Side-chain replacements in an antibody Fv against a DUF86 protein

The starting design is an antibody Fv that lies across a mostly helical face of its target, a DUF86 domain-containing protein from a Dehalococcoidia bacterium. All structures and outcomes here come from computed predictions of the interface, not from measurement.

Target sequence: MSIRPDAVQLLDHMAEATELITHWTADRTLEGYLRDIYLRSAVERQFIIIGEAMNLLREVEPSAENRISEYRSIISFRNVLVHEFFQVDDSRVWNTVKEHLPTLHGEVAELIREYER

Starting design: VH: DVQLQESGPSLVKPSQTLSLTCSVTGDSGRYGAWSWIRKFPGNRLEYMGYVGIRGIPAYNPSLKSRISITRDTSKNQYYLDLNSVTTEDTATYYCANNPLAYWGQGTLVTVSA VL: DIVLTQSPATLSVTPGNSVSLSCRASQSVSSRLHWYQQKSHESPRLLIKAASTLESGIPSRFSGSGSGTDFTLSINSVETEDFGMYFCQQSYSYPFTFGGGTKLEIK

This is the structural model for those sequences.
């Protein structure tokens, strides 16, 4: 008997990871981010969690894909972090944090609200 | 329907901590994310920060050393603490849901000696 | 921070005429731009979300357009209840920011 996370559990993980990244980076600059290997490592770990949760969410609740505007780009980005670590561009990670995570967080929060009803 | 109500003091002295409460009714706040916004005299709005659905906050960098946003999900209440206030913190303070569709009535806080 | 510049600062109009309000972002915010109305002694009210989506309960005389850096709120046939402040707000990048507002007043 396999146990699979339900959609709300996956969305909770994505929300937590997104909130952690935003919390850690809200008062930082690109230059500070580039100099701080602890911060870069922590942020990358949370992106990997987000991407894996999205892959599993696709299997559990396929309709959610149309509700997350950056779905494919986040999964692609996670794949680079996991499989192509030589090609990780720290500035690109930073730009994703600043330009895409606020939208993702809002979309995830709305889905949690809908599914908890 | 979601209803939000800000409460707290209307007058605070410089150097003190401004503490406000947002009470939420009409929807589950258990998984809500809630923001604080303020409007200065002269109609300038500032997004102050929020506390997320996992209880993890994020703050406007302009306020980071002075602001704390927390929650008590059992009471459906969300809190703003802004320390070391000055007269420049005089504003109307609002709580709102993220992404800012529902707003409280606002509470005017005056900082003066 | 993304700066939102609203123009004009004040717009005087006779009821029944149509108006357009501008919001320009210092960098692309895609379609993550929202419009609010705030009347005297009231809280802001969401009118348009995501550049062009009319919020439930908002009269159809309000509409929004634009993407990227240039956005417009249009009010067809302004009514006396429409006078007040109008703000744009971006939710593309933290921290979220607001425009300086446009005051819509009777001519």
């Amino acid at each position: 008997m396999s146990i699979r996370p339900d959609a709300v559990q996956l969305l909770d993980h994505m929300a937590e990871a997104t909130e952690l990244i935003t919390h850690w980076t809200a008062d930082r600059t690109l230059e500070g981010y580039l100099r701080d290997i602890y911060l870069r490592s922590a942020v990358e770990r949370q992106f990997i969690i987000i991407g894996e949760a999205m892959n599993l969410l696709r299997e559990v609740e396929p309709s959610a894909e149309n509700r997350i505007s950056e779905y494919r780009s986040i999964i692609s980005f996670r794949n680079v972090l996991v499989h192509e670590f030589f090609q990780v561009d720290d500035s690109r990670v930073w730009n994703t944090v600043k330009e895409h995570l606020p939208t993702l967080h809002g979309e995830v929060a709305e889905l949690i609200r809908e599914y908890e009803r | 329907d979601v209803q939000l109500q800000e409460s707290g003091p209307s007058l605070v002295k410089p150097s003190q901590t401004l503490s406000l409460t947002c009470s939420v009714t009409g929807d589950s706040g258990r998984y809500g994310a809630w923001s604080w916004i303020r409007k200065f005299p002269g109609n300038r709005l500032e997004y102050m920060g929020y506390v997320g659905i996992r209880g993890i906050p994020a703050y406007n960098p302009s306020l980071k050393s002075r602001i704390s946003i927390t929650r008590d999900t059992s009471k459906n209440q969300y809190y703003l603490d802004l320390n070391s206030v000055t007269t420049e913190d005089t504003a109307t303070y609002y709580c709102a849901n993220n992404p800012l569709a529902y707003w409280g009535q606002g509470t005017l806080v005056t900082v003066s000696a | 921070d993304i700066v939102l510049t609203q123009s004009p600062a004040t717009l005087s109009v006779t009821p029944g005429n149509s108006v357009s309000l501008s919001c320009r972002a210092s960098q692309s915010v895609s379609s993550r731009l929202h419009w609010y109305q705030q009347k005297s002694h009231e809280s802001p009210r969401l009118l348009i979300k995501a550049a062009s989506t009319l919020e439930s309960g908002i009269p159809s005389r309000f509409s929004g357009s634009g993407s990227g850096t240039d956005f417009t709120l249009s009010i067809n046939s302004v009514e006396t209840e429409d006078f007040g402040m109008y703000f744009c707000q971006q939710s593309y990048s933290y921290p979220f920011t607001f425009g300086g507002g446009t005051k819509l007043e009777i001519k």

The prefixes H: and L: mark the binder's heavy and light chains, and unprefixed residues belong to the target. Numbering is sequential along each chain and follows no antibody scheme.

CDR-H2 supplies much of the interface. H:Ile53, H:Arg54, H:Ile56 and H:Pro57 follow the helix from Ala15 to His23, with backbone hydrogen bonds to Glu19 and His23, and framework H:Lys64 pairs with the target's Asp27. In CDR-H1, H:Asp27 forms a salt bridge with Arg117. The light chain covers Glu99, Pro102 and Thr103. This design is the first reference, and each mutant is built from and compared with the reference of the moment.

1. With isoleucine in place of H:Arg54, in CDR-H2, predicted affinity is far lower. The arginine lies against Ala15, Glu16 and Glu19, its backbone hydrogen-bonded to Glu19, whereas the mutant cannot be placed reliably on the target. A branched, nonpolar side chain probably suits this acidic patch poorly.

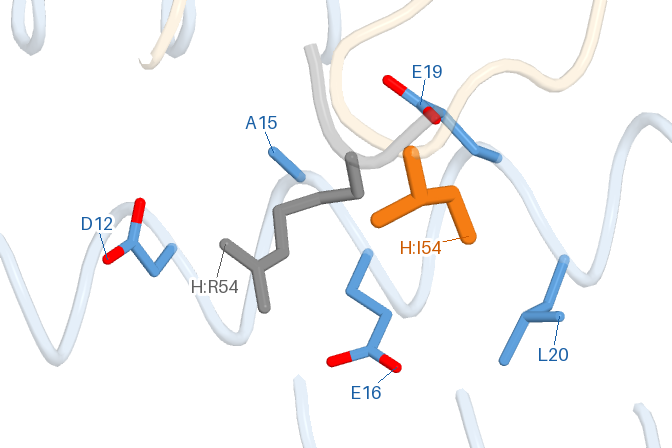
Isoleucine (orange) in place of H:Arg54 (gray), with target residues including Ala15, Glu16 and Glu19 in blue. Throughout, dashed lines are the polar contacts of just the one model drawn; a bond that most other predictions lack is treated as absent in the text.

2. Tryptophan in place of L:Tyr94, in CDR-L3, makes the modelled interface deteriorate sharply. The tyrosine rests on Thr22 and Pro102, spanning two helical segments. No dependable complex emerges with tryptophan, perhaps because the double ring is too large for that space.

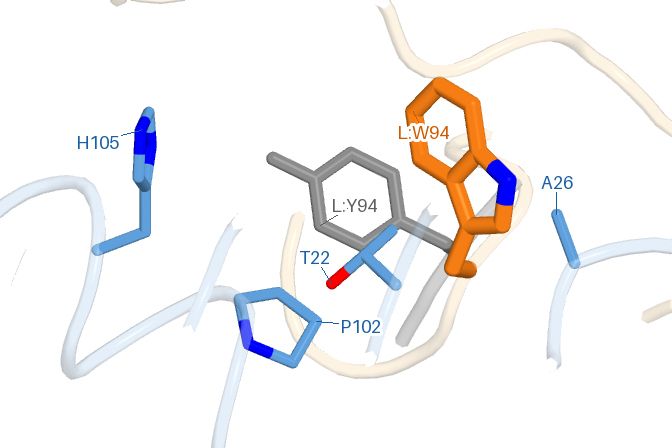
Tryptophan in place of L:Tyr94, overlaid on the reference pose near Thr22, Ala26, Pro102 and His105.

3. Aspartate in place of H:Tyr50, in CDR-H2, gives much lower predicted affinity. The tyrosine only grazes Thr22 and His105, yet without it the binder's position becomes uncertain. The ring may fill space or support the loop in a way that a short, charged side chain cannot.

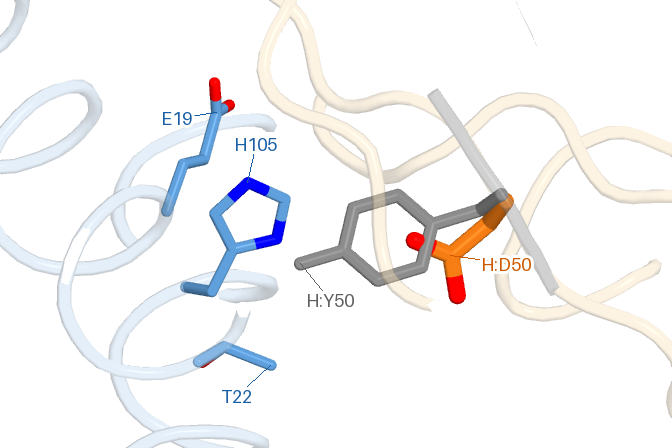
Aspartate in place of H:Tyr50, overlaid on the reference pose near Glu19, Thr22 and His105.

4. This mutant has glutamate in place of H:Asp27 and glutamine in place of L:Arg32, and the modelled interface deteriorates severely. In the reference, H:Asp27 pairs with Arg117, while L:Arg32, in CDR-L1, hydrogen-bonds to Ser69 and Thr103. The mutant finds no clear binding mode. Glutamate keeps its predecessor's charge while glutamine loses both charge and reach, which casts suspicion on the light-chain replacement without isolating it.

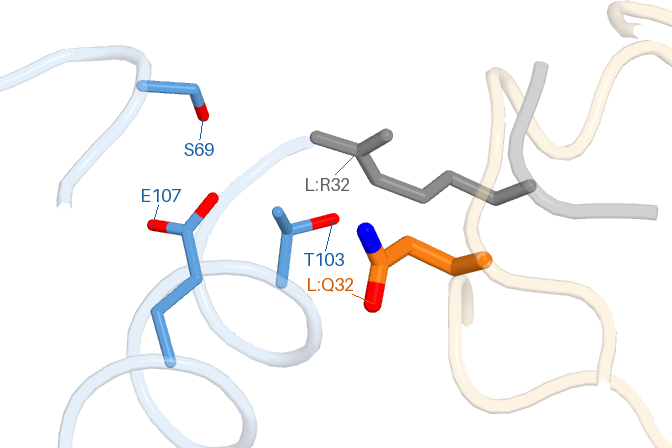
Glutamine in place of L:Arg32, with Ser69, Thr103 and Glu107.

5. With glutamate in place of H:Gly32, in CDR-H1, and leucine in place of H:Arg54, predicted affinity is far lower. The glycine only brushes Arg113, the arginine lines the helix at Glu16 and Glu19, and the mutant's placement is unreliable. A nonpolar residue beside those acids may again be the trouble, though adding a side chain at the glycine could also disturb its loop.

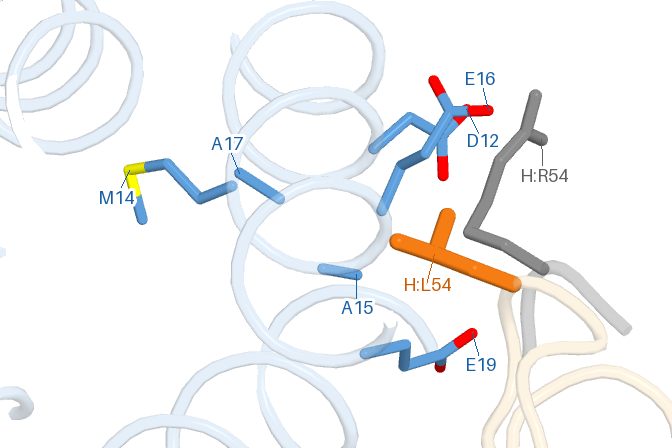
Leucine in place of H:Arg54, overlaid on the reference pose near Asp12, Ala15, Glu16 and Glu19.

6. Glutamate in place of H:Asp27 comes together with tyrosine in place of H:Asn98, in CDR-H3, and the modelled interface improves. The asparagine has no lasting contact, whereas the tyrosine lies against His105 and Gly106 and hydrogen-bonds to the Pro102 backbone. H:Glu27 keeps only a glancing contact with Arg117. The ring is the likelier source of the gain, since glycine leaves room on a helix surface, but neither replacement is tested alone. Both enter the new reference.

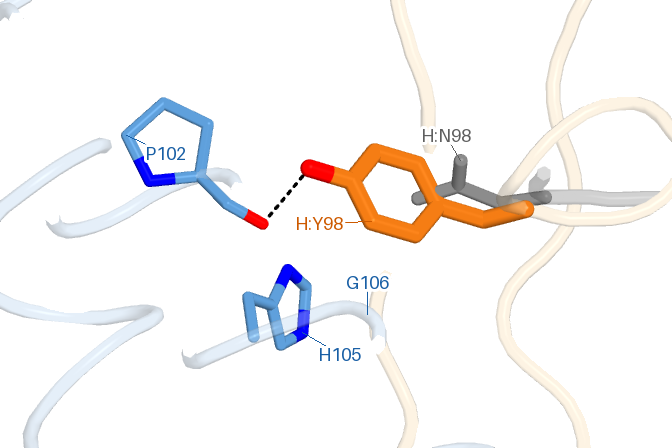
Tyrosine in place of H:Asn98, with Pro102, His105 and Gly106.

7. Leucine in place of H:Ile53, in CDR-H2, leaves predicted affinity essentially unchanged. Both isomers touch Ala109 and make the backbone hydrogen bond to Glu19. Leucine also reaches Ile112, and H:Glu27 now meets Arg113, but these extra contacts bring no clear benefit. The reference keeps isoleucine.

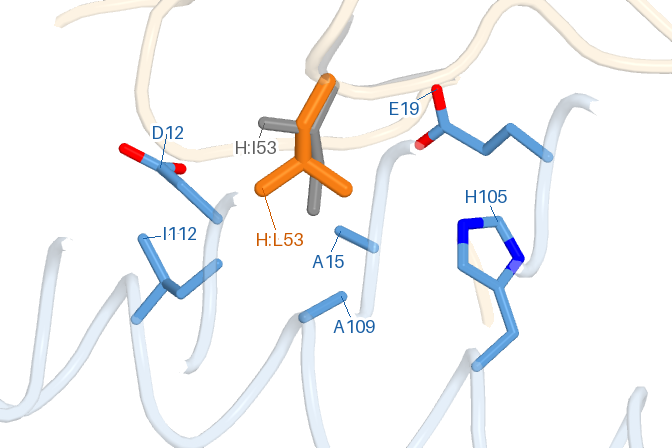
Leucine in place of H:Ile53, with nearby Ala15, Glu19, Ala109 and Ile112.

8. With serine in place of H:Arg54, predicted affinity is higher. In the current reference, the arginine forms salt bridges with Asp12 and Glu16. Serine gives up both but still touches Glu16 and keeps the backbone bond to Glu19. Elsewhere, H:Arg30 gains a salt bridge with Glu116 and H:Ala58 leaves Thr22. Exposed salt bridges often barely repay the cost of desolvating and ordering a long side chain, which may explain why a small polar residue does better. Serine is carried forward.

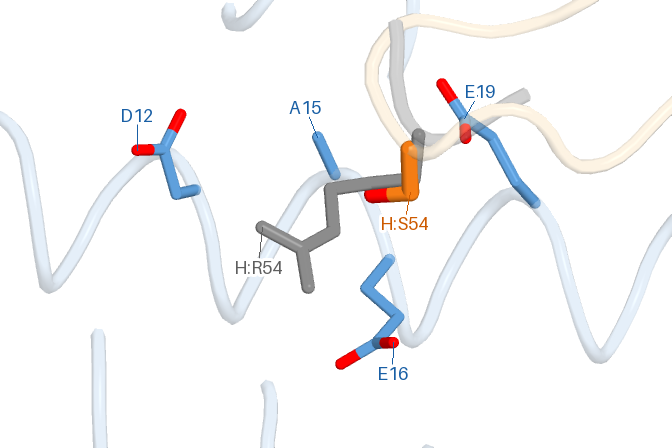
Serine in place of H:Arg54, with Asp12, Ala15, Glu16 and Glu19.

9. Asparagine in place of H:Pro99, in CDR-H3, improves the modelled interface. Proline makes no consistent contact, while asparagine sits against Gly106 and hydrogen-bonds to its backbone. H:Tyr50 also settles onto Thr22, although the H:Arg30 salt bridge disappears. The accessible backbone at a glycine plausibly rewards a polar partner, and this mutant becomes the reference.

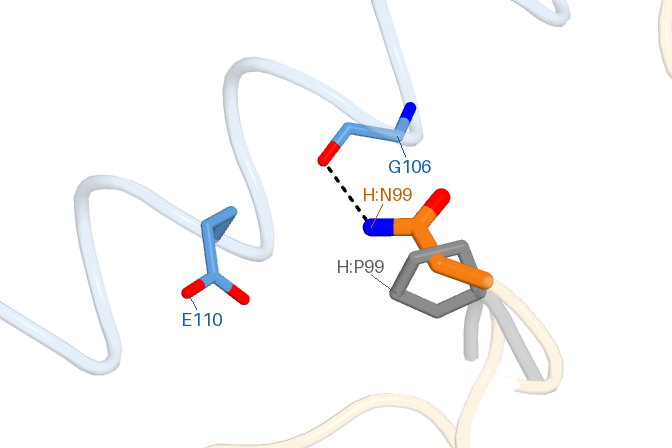
Asparagine in place of H:Pro99, with Gly106 and Glu110.

10. Arginine in place of H:Tyr50, combined with alanine in place of L:Tyr92 in CDR-L3, gives far lower predicted affinity. In the reference, the first ring covers Thr22 and His105, and the second touches and hydrogen-bonds to Glu99. With both gone, the prediction settles on no trustworthy arrangement, and either loss could be responsible.

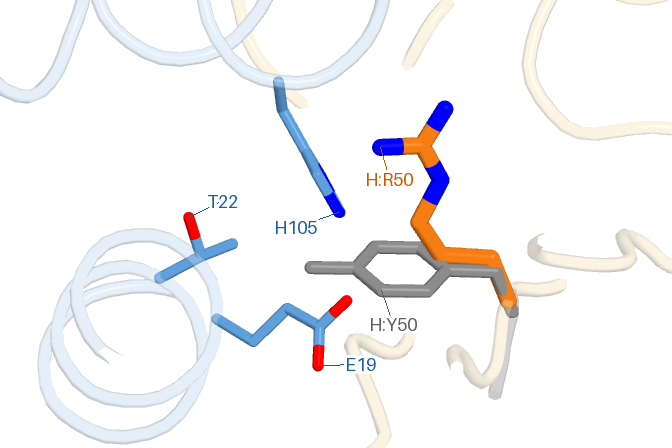
Arginine in place of H:Tyr50, overlaid on the reference pose near Glu19, Thr22 and His105.

11. With leucine in place of L:Phe96, in CDR-L3, the modelled interface deteriorates greatly. Phenylalanine rests on Pro102, but leucine keeps no stable contact with the target. H:Ile53 also loses Ala15, while L:Tyr94 gains Thr22. Aromatic faces stack well on proline rings, so shape and reach probably matter here beyond hydrophobicity.

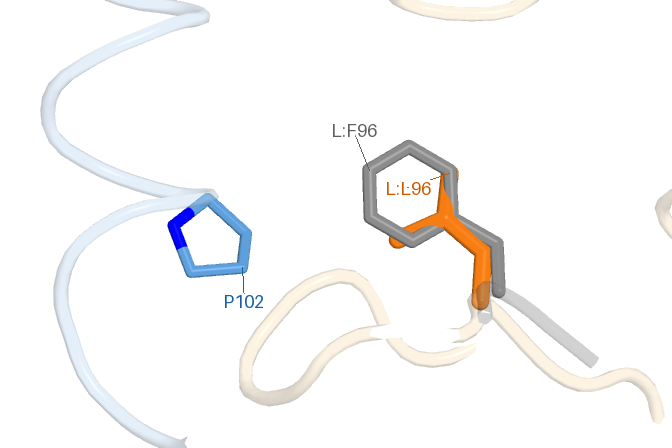
Leucine in place of L:Phe96, with Pro102.

12. Serine in place of H:Gly55, in CDR-H2, lowers predicted affinity. Both residues merely skim Glu19, and L:Tyr94 gains a contact with Thr22, so the contacts do not explain the loss. The loop may need a backbone conformation that glycine adopts more easily.

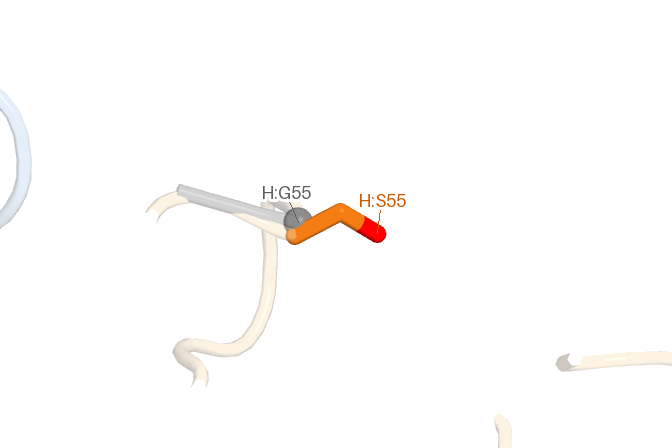
Serine in place of H:Gly55, with no target residue near enough to be drawn.

13. With phenylalanine in place of H:Tyr50, predicted affinity stays about level. The new ring covers Thr22 and His105 as the old one does, and L:Tyr94 picks up Thr22. Set beside mutant 3, this suggests that the ring matters and the hydroxyl is dispensable. Tyrosine remains in the reference.

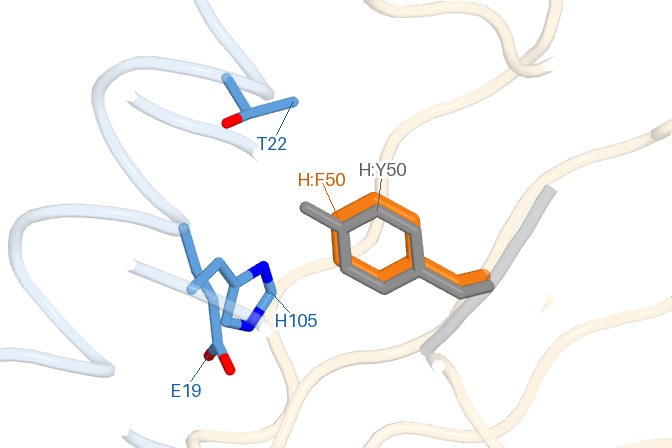
Phenylalanine in place of H:Tyr50, with Glu19, Thr22 and His105.

14. Tyrosine in place of H:Ile53 and tryptophan in place of H:Tyr98 together make the modelled interface deteriorate sharply. H:Tyr53 gains a hydrogen bond to Asp12 but loses Ala109. H:Trp98 keeps Gly106 but neither touches nor hydrogen-bonds to His105, and neighbouring H:Asn99 loses its hold on Gly106. The added bulk may unseat CDR-H3, though the two replacements cannot be judged separately.

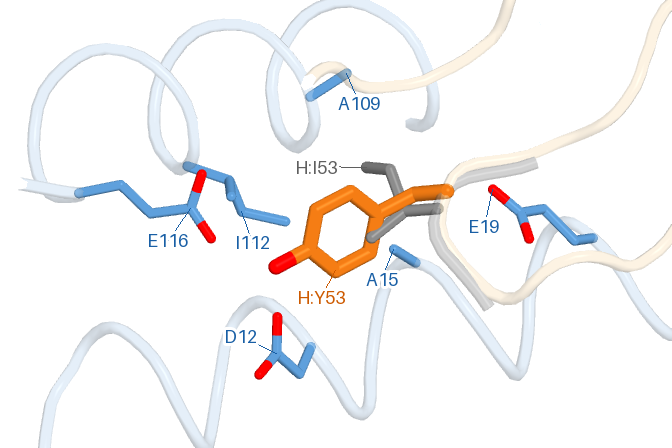
Tyrosine in place of H:Ile53, with nearby Asp12, Ala15, Glu19, Ala109 and Ile112.

15. Arginine in place of L:Ser91, in CDR-L3, leaves predicted affinity much lower. The serine lies at the fringe of Pro102 and Thr103, and the mutant has no well-defined position on the target. Light contact need not mean spare room, and a long, charged side chain may crowd the surrounding loops.

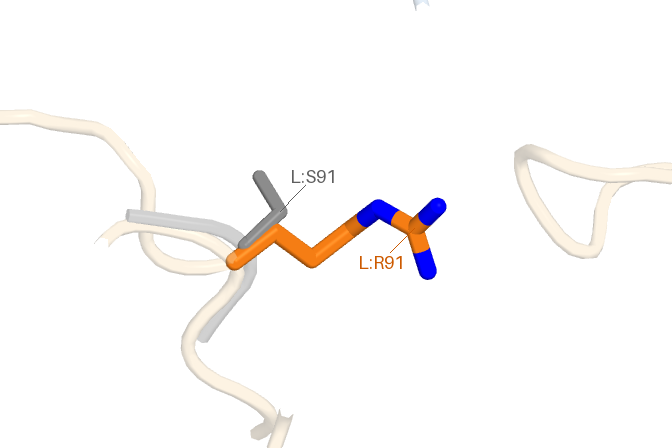
Arginine in place of L:Ser91, overlaid on the reference pose, with no target residue near enough to be drawn.

16. With histidine in place of H:Tyr50 and lysine in place of L:Ser93, in CDR-L3, the modelled interface deteriorates severely. The binder shifts, and H:His50 hydrogen-bonds to the target's Ser91 instead of covering Thr22 and His105. L:Lys93 meets Arg35, whereas the serine it replaces grazes Lys98 and Pro102. H:Ile53 loses Ala15, and H:Tyr98 loses its hydrogen bond to His105. Either replacement could drive the move.

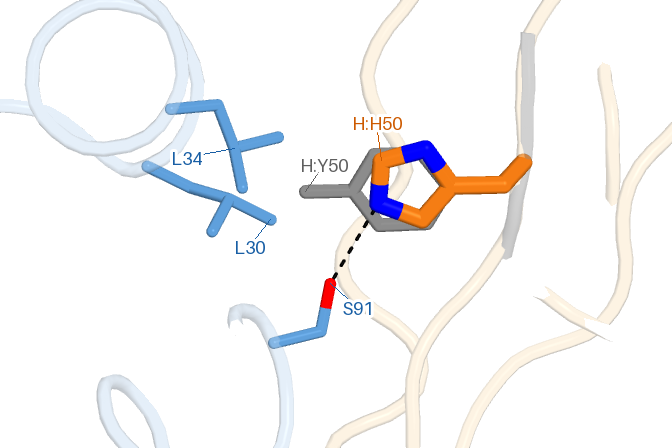
Histidine in place of H:Tyr50, with the reference binder overlaid on the mutant's pose near the target's Leu30, Leu34 and Ser91.

17. This mutant carries glutamate in place of H:Tyr50 and lysine in place of L:Arg32, and its predicted affinity is far lower. No reliable complex is obtained. Glutamate removes the ring from Thr22 and His105, while lysine keeps the charge but lacks arginine's branched hydrogen-bonding tip beside Ser69 and Thr103. Mutant 3 suggests that the acid alone could suffice, so the effect of lysine remains open.

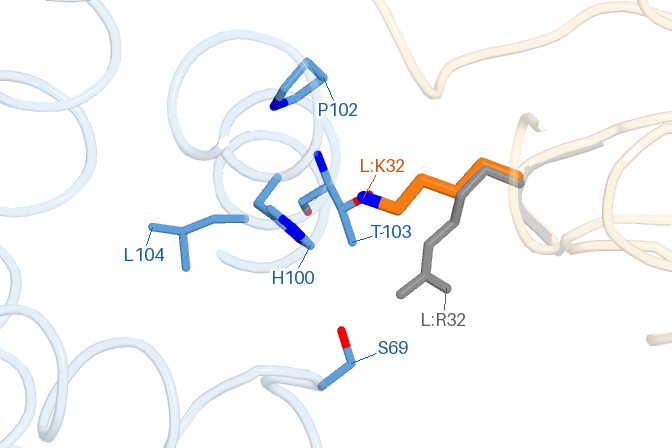
Lysine in place of L:Arg32, overlaid on the reference pose near Ser69, His100, Pro102 and Thr103.

The best design overall is mutant 9, with a confidently modelled interface and far higher predicted affinity than the start. It carries glutamate in place of H:Asp27, serine in place of H:Arg54, tyrosine in place of H:Asn98 and asparagine in place of H:Pro99.

Final design: VH: DVQLQESGPSLVKPSQTLSLTCSVTGESGRYGAWSWIRKFPGNRLEYMGYVGISGIPAYNPSLKSRISITRDTSKNQYYLDLNSVTTEDTATYYCANYNLAYWGQGTLVTVSA VL: DIVLTQSPATLSVTPGNSVSLSCRASQSVSSRLHWYQQKSHESPRLLIKAASTLESGIPSRFSGSGSGTDFTLSINSVETEDFGMYFCQQSYSYPFTFGGGTKLEIK

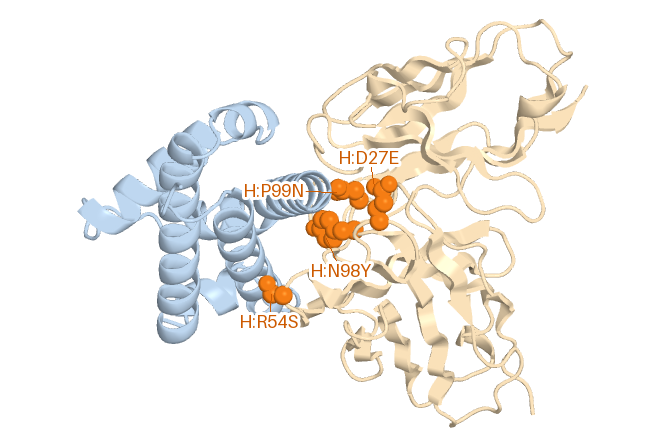
The final complex, with the target in pale blue, the binder in pale orange and the side chains that differ from the start as orange spheres.

The predictions favor a binder that holds two helical stretches at once. Along Ala15 to His23, they favor aliphatic residues at H:53 (isoleucine or leucine) and H:56, a small polar serine at H:54 and glycine at H:55, with the loop backbone bonded to Glu19 and His23. Tyrosine or phenylalanine at H:50 bridges from Thr22 to His105.

Along Glu99 to Gly106, they favor H:Tyr98 against His105, H:Asn99 at the Gly106 backbone and the ring of L:Phe96 on Pro102. The best model also keeps hydrogen bonds from L:Arg32 and L:Tyr92 and salt bridges from H:Glu27 and H:Lys64, although none of these residues is tested alone.

The predictions disfavor trading the H:50 ring for a charge, placing a branched nonpolar residue at H:54, shrinking L:Phe96 to leucine, and enlarging L:Ser91 to arginine or L:Tyr94 to tryptophan. Their broad preference is to preserve the existing aromatic contacts and bring otherwise idle CDR-H3 positions onto the helix around Gly106.